Client: How does a nanobody hold a surface made largely of isoleucine, alanine, leucine and methionine, interspersed with threonines and backbone groups that can hydrogen-bond? That is the problem at this mostly helical site on a PTS EIIB type-2 domain-containing protein from Eubacteriales.

The target sequence is: MKRVIIACGSGIATSTIICNGVEKLLEEHGIAHQIVQCSLSEVASQTDNADLIVSSMPIGQDFGIPKVVGMAFLTGIGMEKVKEDILKALA

The starting nanobody is: QVQLVESGGGLVQAGGSLRLSCAASGRIGRIVVMGWFRQAPGKERESVAAIIWEDGSPHYADSVKGRFTISRDNSKNTVYLQMNSLKPEDTAVYYCAARIQDPYDPYKIFSYWGQGTQVTVSS

Consultant: Every structure and binding outcome here comes from a model's prediction, and none from an assay. Numbering runs sequentially along each chain, without an antibody scheme. Substitutions are always in the nanobody, and each candidate is compared with its parent, the best design up to that point.

Client: Take E54T with P106V. E54 in CDR2 hydrogen-bonds to target T14, and P106 in CDR3 grazes target N20. What happens?

Consultant: Predicted affinity is about the same, so the parent stays. T54 finds no lasting partner, V106 rests against N20, and binder R99 loses a hydrogen bond to the backbone of target L74. The gain may offset the losses, or these contacts may matter little.

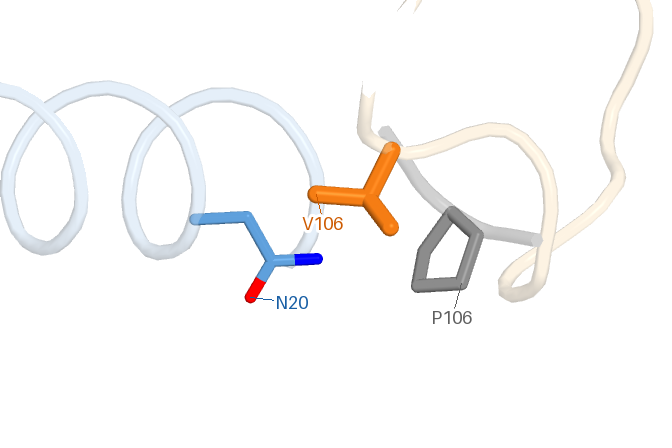
P106V beside target N20, with the old side chain in gray, the new one in orange and the target's residues in blue. Each close-up shows one of several predicted models, with close polar atoms joined by dashes; the text follows the consensus of the predictions, so the two can differ.

Client: What about R99L? This CDR3 arginine lies against target I17 and hydrogen-bonds to the backbone of target F73 and L74.

Consultant: The modelled interface improves greatly, and R99L is carried forward. Leucine keeps the I17 contact without those hydrogen bonds, and the nanobody shifts: its S47 now meets target G76, its I52 meets L74, and its Y107 meets I12. Arginine probably pays more to shed water in these nonpolar surroundings than its hydrogen bonds return, while leucine suits them and allows a snugger fit.

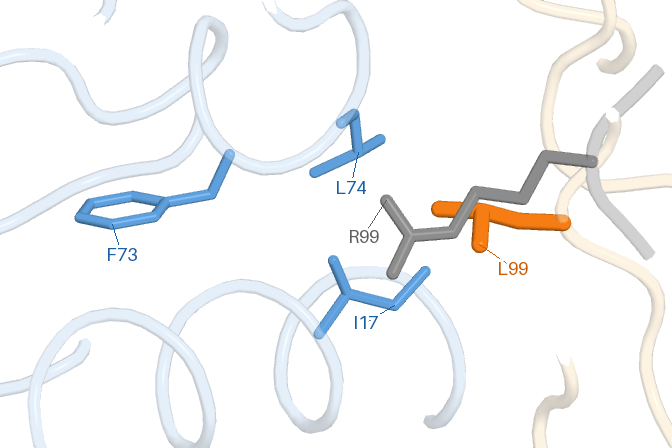
R99L with target I17, F73 and L74.

Client: Suppose A50D is combined with L99I. A50 in CDR2 sits against target T75, and L99 against I17.

Consultant: The pair is computed to be highly unfavorable and is dropped. No reliable binding arrangement emerges. Aspartate may bury a charge where only a methyl group sat, and isoleucine branches closer to the backbone than leucine, but their effects cannot be separated.

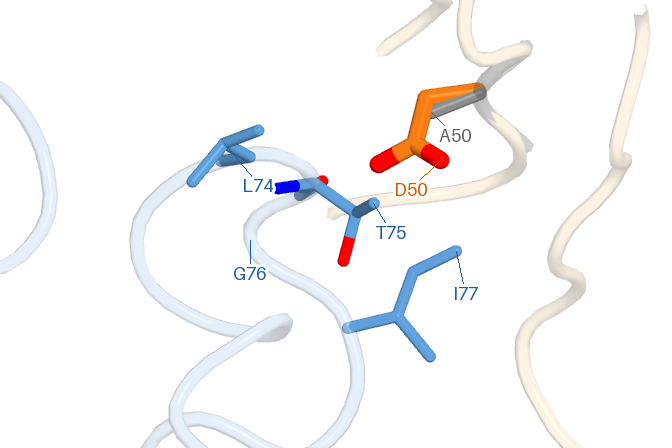
A50D laid onto the parent's pose, with target L74, T75, G76 and I77.

Client: And P106A with Y107N, both in CDR3? P106 now brushes target I12, and Y107 leans on it.

Consultant: Predicted affinity is lower, so neither is kept. A106 has no persistent contact, and N107 only skims target I12 and T16. A small amide probably covers I12 less well than an aromatic ring, although losing the proline could also contribute.

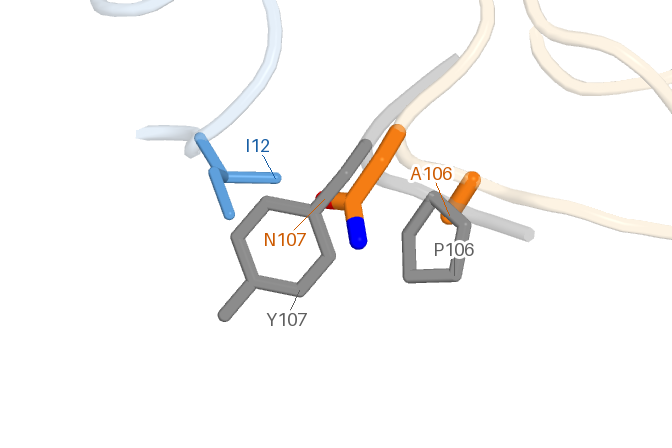
Y107N and P106A beside target I12.

Client: How does I52L fare? The CDR2 isoleucine touches target M71 and L74.

Consultant: The modelled interface is essentially as good as before, and the parent retains I52. Leucine keeps M71 and lets go of L74. Either hydrocarbon shape seems adequate here, and the L74 contact looks dispensable.

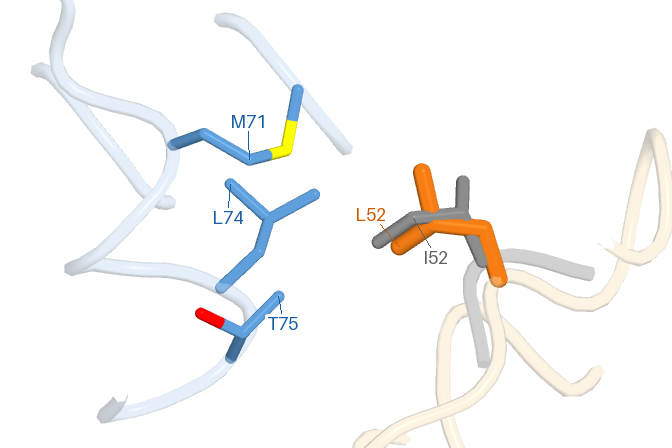
I52L with target M71, L74 and T75.

Client: Consider H59W with Q101V. H59 in CDR2 rests on target T75, and Q101 in CDR3 on target A13.

Consultant: Predicted affinity is far lower, and the candidate is set aside. The model cannot place it with confidence. Tryptophan may be too bulky beside T75, or valine may disturb CDR3; this pair does not tell us which.

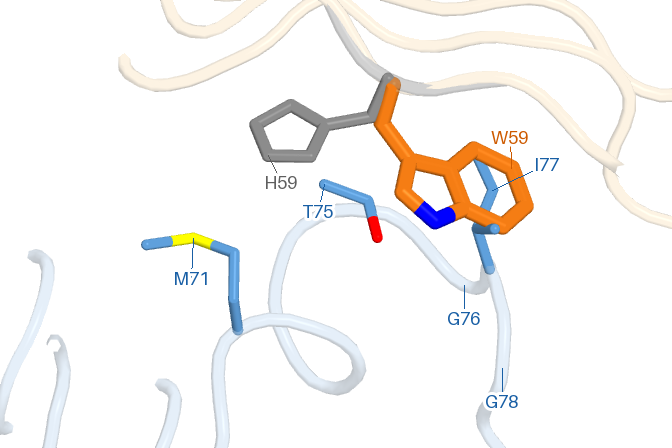
H59W laid onto the parent's pose, with target M71, T75, G76, I77 and G78.

Client: What does P106K do, given the proline's light contact with target I12?

Consultant: It is computed to be roughly neutral and is not adopted. Lysine makes fuller contact with I12, plausibly through its hydrocarbon stem while the charged tip stays in water. Position 106 appears tolerant, which points toward Y107N as the costlier half of the P106A and Y107N pair.

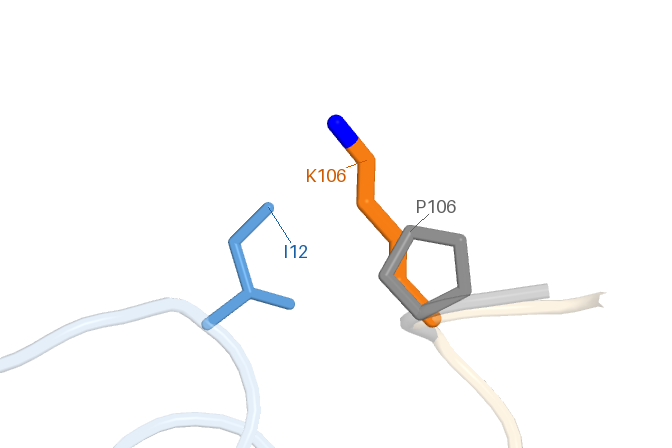
P106K beside target I12.

Client: And I52E, at the isoleucine that touches target M71 and L74?

Consultant: The modelled interface deteriorates sharply, so I52 stays. The variant has no dependable docked position. Since leucine is tolerated, the likely trouble is the carboxylate, which would give up water beside methionine and leucine side chains that cannot balance its charge.

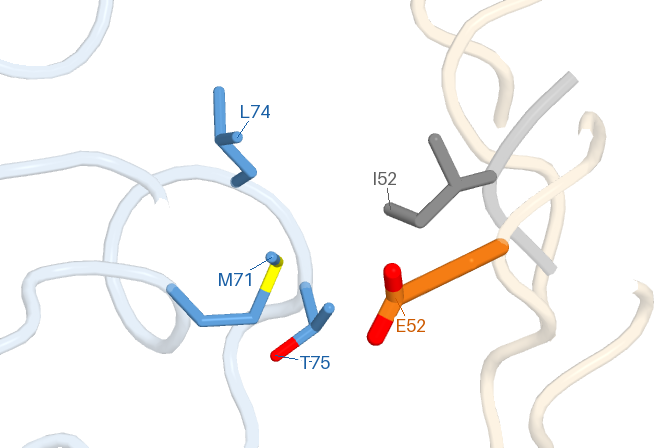
I52E with target M71, L74 and T75.

Client: What follows from Q101F alone, where the glutamine meets target A13?

Consultant: That substitution is computed to be unfavorable and is not kept. Phenylalanine still touches A13, but binder Y107 loses target I12. The rigid ring may push CDR3 out of position, so extra hydrophobic bulk does not automatically help at a nonpolar site.

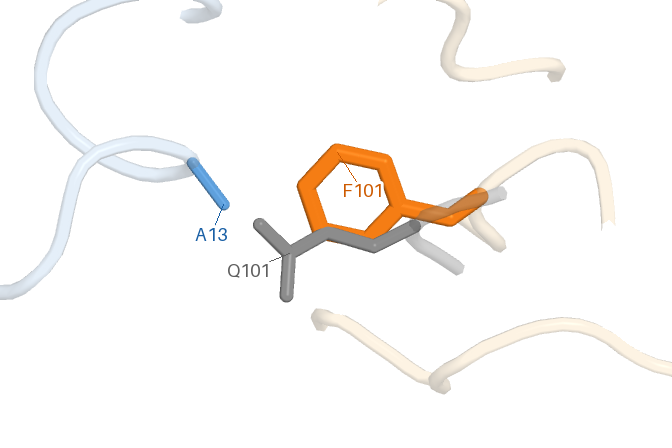
Q101F beside target A13.

Client: Take E54S with Y107S. In this parent, E54 hydrogen-bonds to target S10, while Y107 covers target I12.

Consultant: Predicted affinity is lower, and the parent stands. S54 makes no regular contact, and S107 leaves I12, just brushing target T16. Both candidates that shrink Y107 lose ground, which suggests the ring matters, though each also carries another substitution.

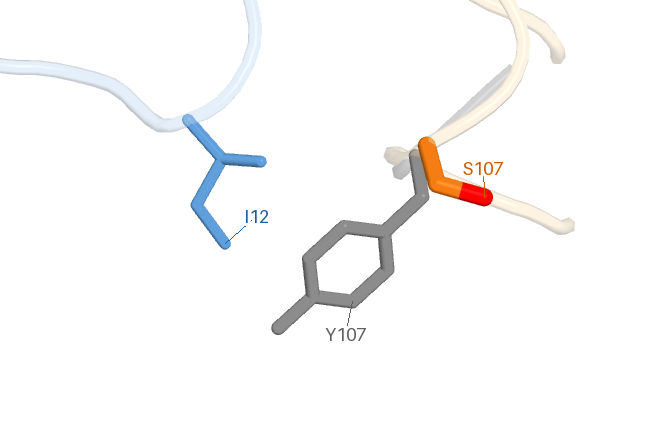
Y107S beside target I12.

Client: What about I109P? This CDR3 isoleucine lies across target A13, T16 and I17.

Consultant: Here the modelled interface deteriorates severely, and I109 is retained. Proline still reaches A13 and I17 but loses T16. It is shorter, constrains the backbone and lacks an amide hydrogen, so it probably alters the loop as well as covering less of the helix.

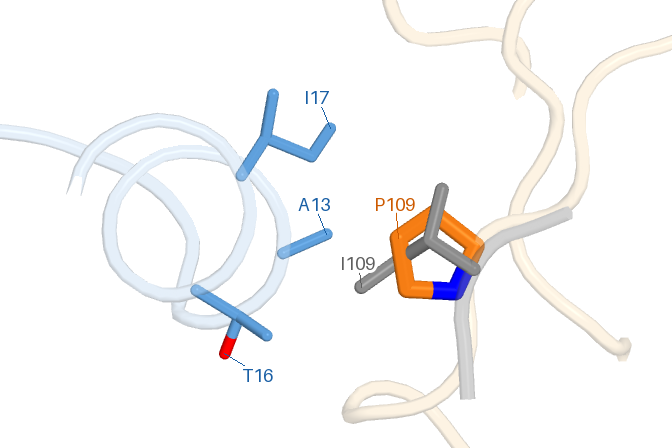
I109P with target A13, T16 and I17.

Client: Suppose I52L comes with H59G. I52 contacts target M71 and L74, and H59 contacts T75.

Consultant: Predicted affinity is much lower, and the pair is dropped. No trustworthy complex is predicted. Because I52L alone is neutral, H59G is the likely cause: glycine removes the side chain covering T75 and may loosen the nanobody's backbone there.

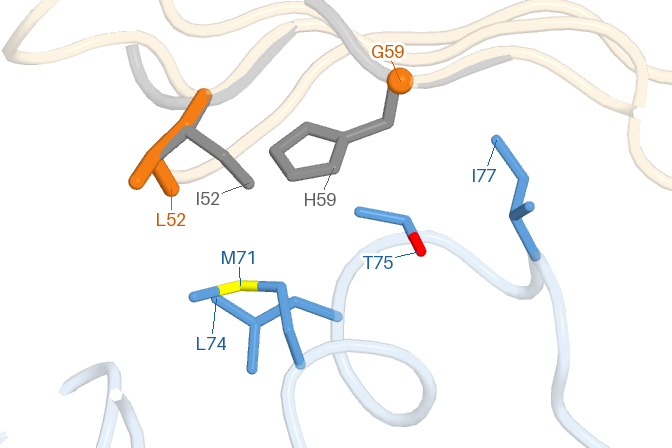
I52L and H59G laid onto the parent's pose, with target M71, L74, T75 and I77.

Client: How about V33N with I109L? V33 in CDR1 now only grazes target L74, and I109 spans A13, T16 and I17.

Consultant: Together they are computed to be very unfavorable, so the parent is unchanged. The binding geometry becomes uncertain. Asparagine brings a polar group near L74, and leucine may fit the helix differently from isoleucine. Either could be responsible.

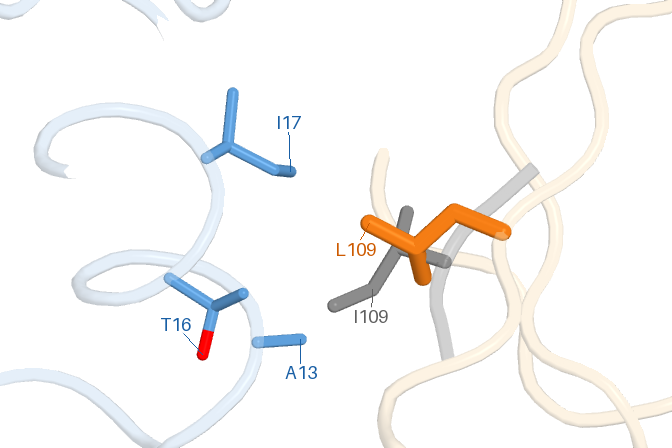
I109L with target A13, T16 and I17.

Client: What of I28Y in CDR1 with P103A in CDR3? Neither original residue has a sustained contact with the target.

Consultant: The modelled interface deteriorates greatly, and both are discarded. The new residues also stay clear of the target, yet contacts change elsewhere. Binder V33 settles against L74, and Y104 meets I17 and hydrogen-bonds to its backbone. Meanwhile binder I52 loses L74, Y107 loses I12, and I109 loses A13. Altered loop shapes probably trade useful contacts for poorer ones, though neither substitution can be singled out.

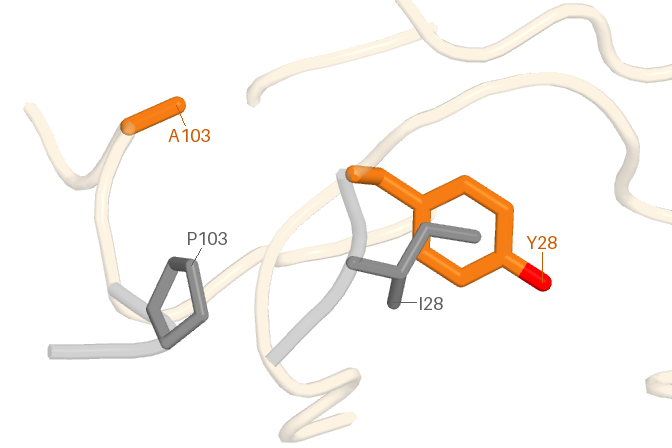
I28Y and P103A, with no target residue near enough to be drawn.

Client: And I28G with I52L? I28 is off the interface, and I52 touches target M71 and L74.

Consultant: Predicted affinity is higher, and this candidate becomes the parent, carrying both substitutions alongside R99L. G28 stays away from the target, and L52 contacts M71. Since I52L alone changes little, I28G probably supplies the gain, by itself or in combination. The contacts do not explain it; glycine may let CDR1 take a more suitable shape.

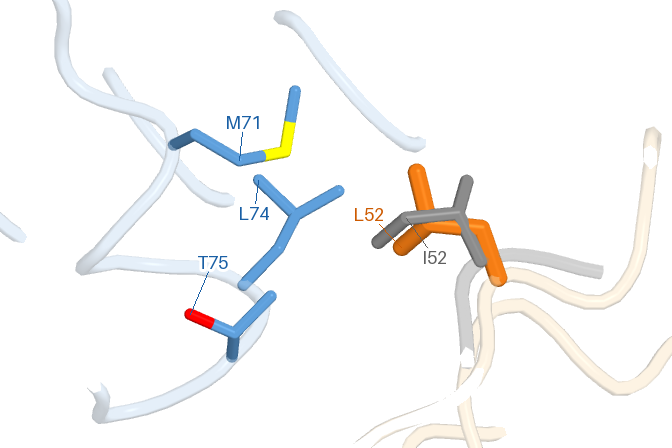
I52L with target M71, L74 and T75.

Client: Consider V32I with D102S. V32 in CDR1 lies against target A13 and I17, while D102 in CDR3 has no stable partner on the target.

Consultant: Predicted affinity hardly moves, so neither is taken up. I32 touches the same residues as valine, and S102 remains out of contact. There seems to be room for an extra carbon at 32, with no evident benefit.

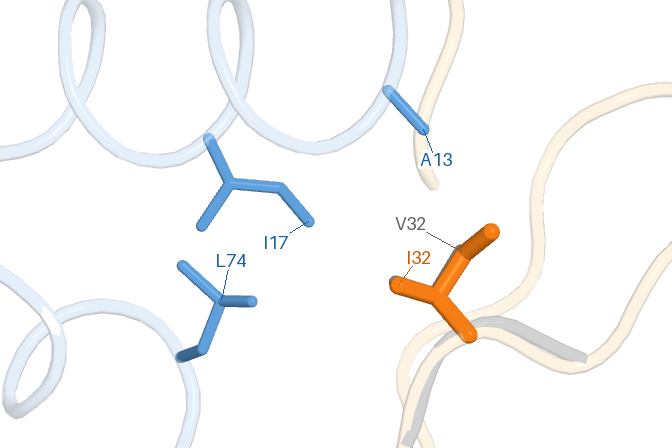
V32I with target A13, I17 and L74.

Client: What happens with L52M and L99V? L52 rests on target M71, and L99 on target I17.

Consultant: The combination is computed to be unfavorable, and both leucines stay. M52 reaches M71 and L74, but V99 only skims I17, and binder V32 loses I17 as well. Valine is probably too short to fill the space beside I17, although methionine may share the blame.

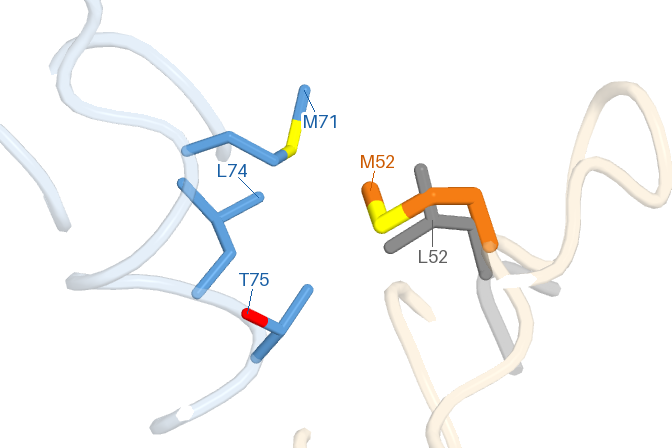
L52M with target M71, L74 and T75.

Client: Which design is best overall?

Consultant: The one carrying I28G, I52L and R99L. Its predicted affinity is far higher than that of the starting nanobody, and the model has moderate confidence in its interface.

Its sequence is: QVQLVESGGGLVQAGGSLRLSCAASGRGGRIVVMGWFRQAPGKERESVAAILWEDGSPHYADSVKGRFTISRDNSKNTVYLQMNSLKPEDTAVYYCAALIQDPYDPYKIFSYWGQGTQVTVSS

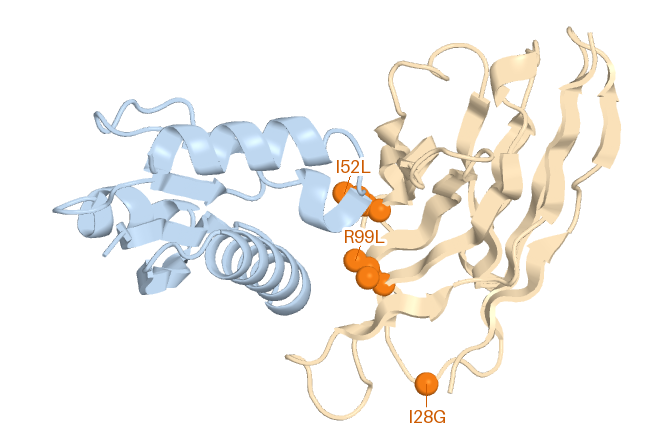
The final complex, with the target in pale blue, the binder in pale orange and the side chains that differ from the start as orange spheres.

Client: So what does this target want from a binder?

Consultant: The predictions favor well-fitted nonpolar side chains on the helix bearing target I12, A13, T16 and I17. The clearest preference is leucine over arginine at binder 99, even at the cost of hydrogen bonds. Around it they favor valine or isoleucine at 32, isoleucine at 109, and probably an aromatic ring at 107 over I12, while 106 is permissive.

Across the site, they favor leucine or isoleucine at binder 52 against target M71, and keeping the small A50 and medium-sized H59 against T75. Framework S47 hydrogen-bonds to the T75 backbone and touches target G76 and I77, though no candidate varies it. Also unexplored is the possible repulsion between binder E44 and nearby target E80. Away from the interface, glycine at 28 appears helpful.

The predictions argue against charge at 52 or 99, phenylalanine at 101 and proline at 109. More tentatively, since those substitutions come in pairs, they disfavor charge at 50, glycine or tryptophan at 59, and shorter side chains at 99 or 107.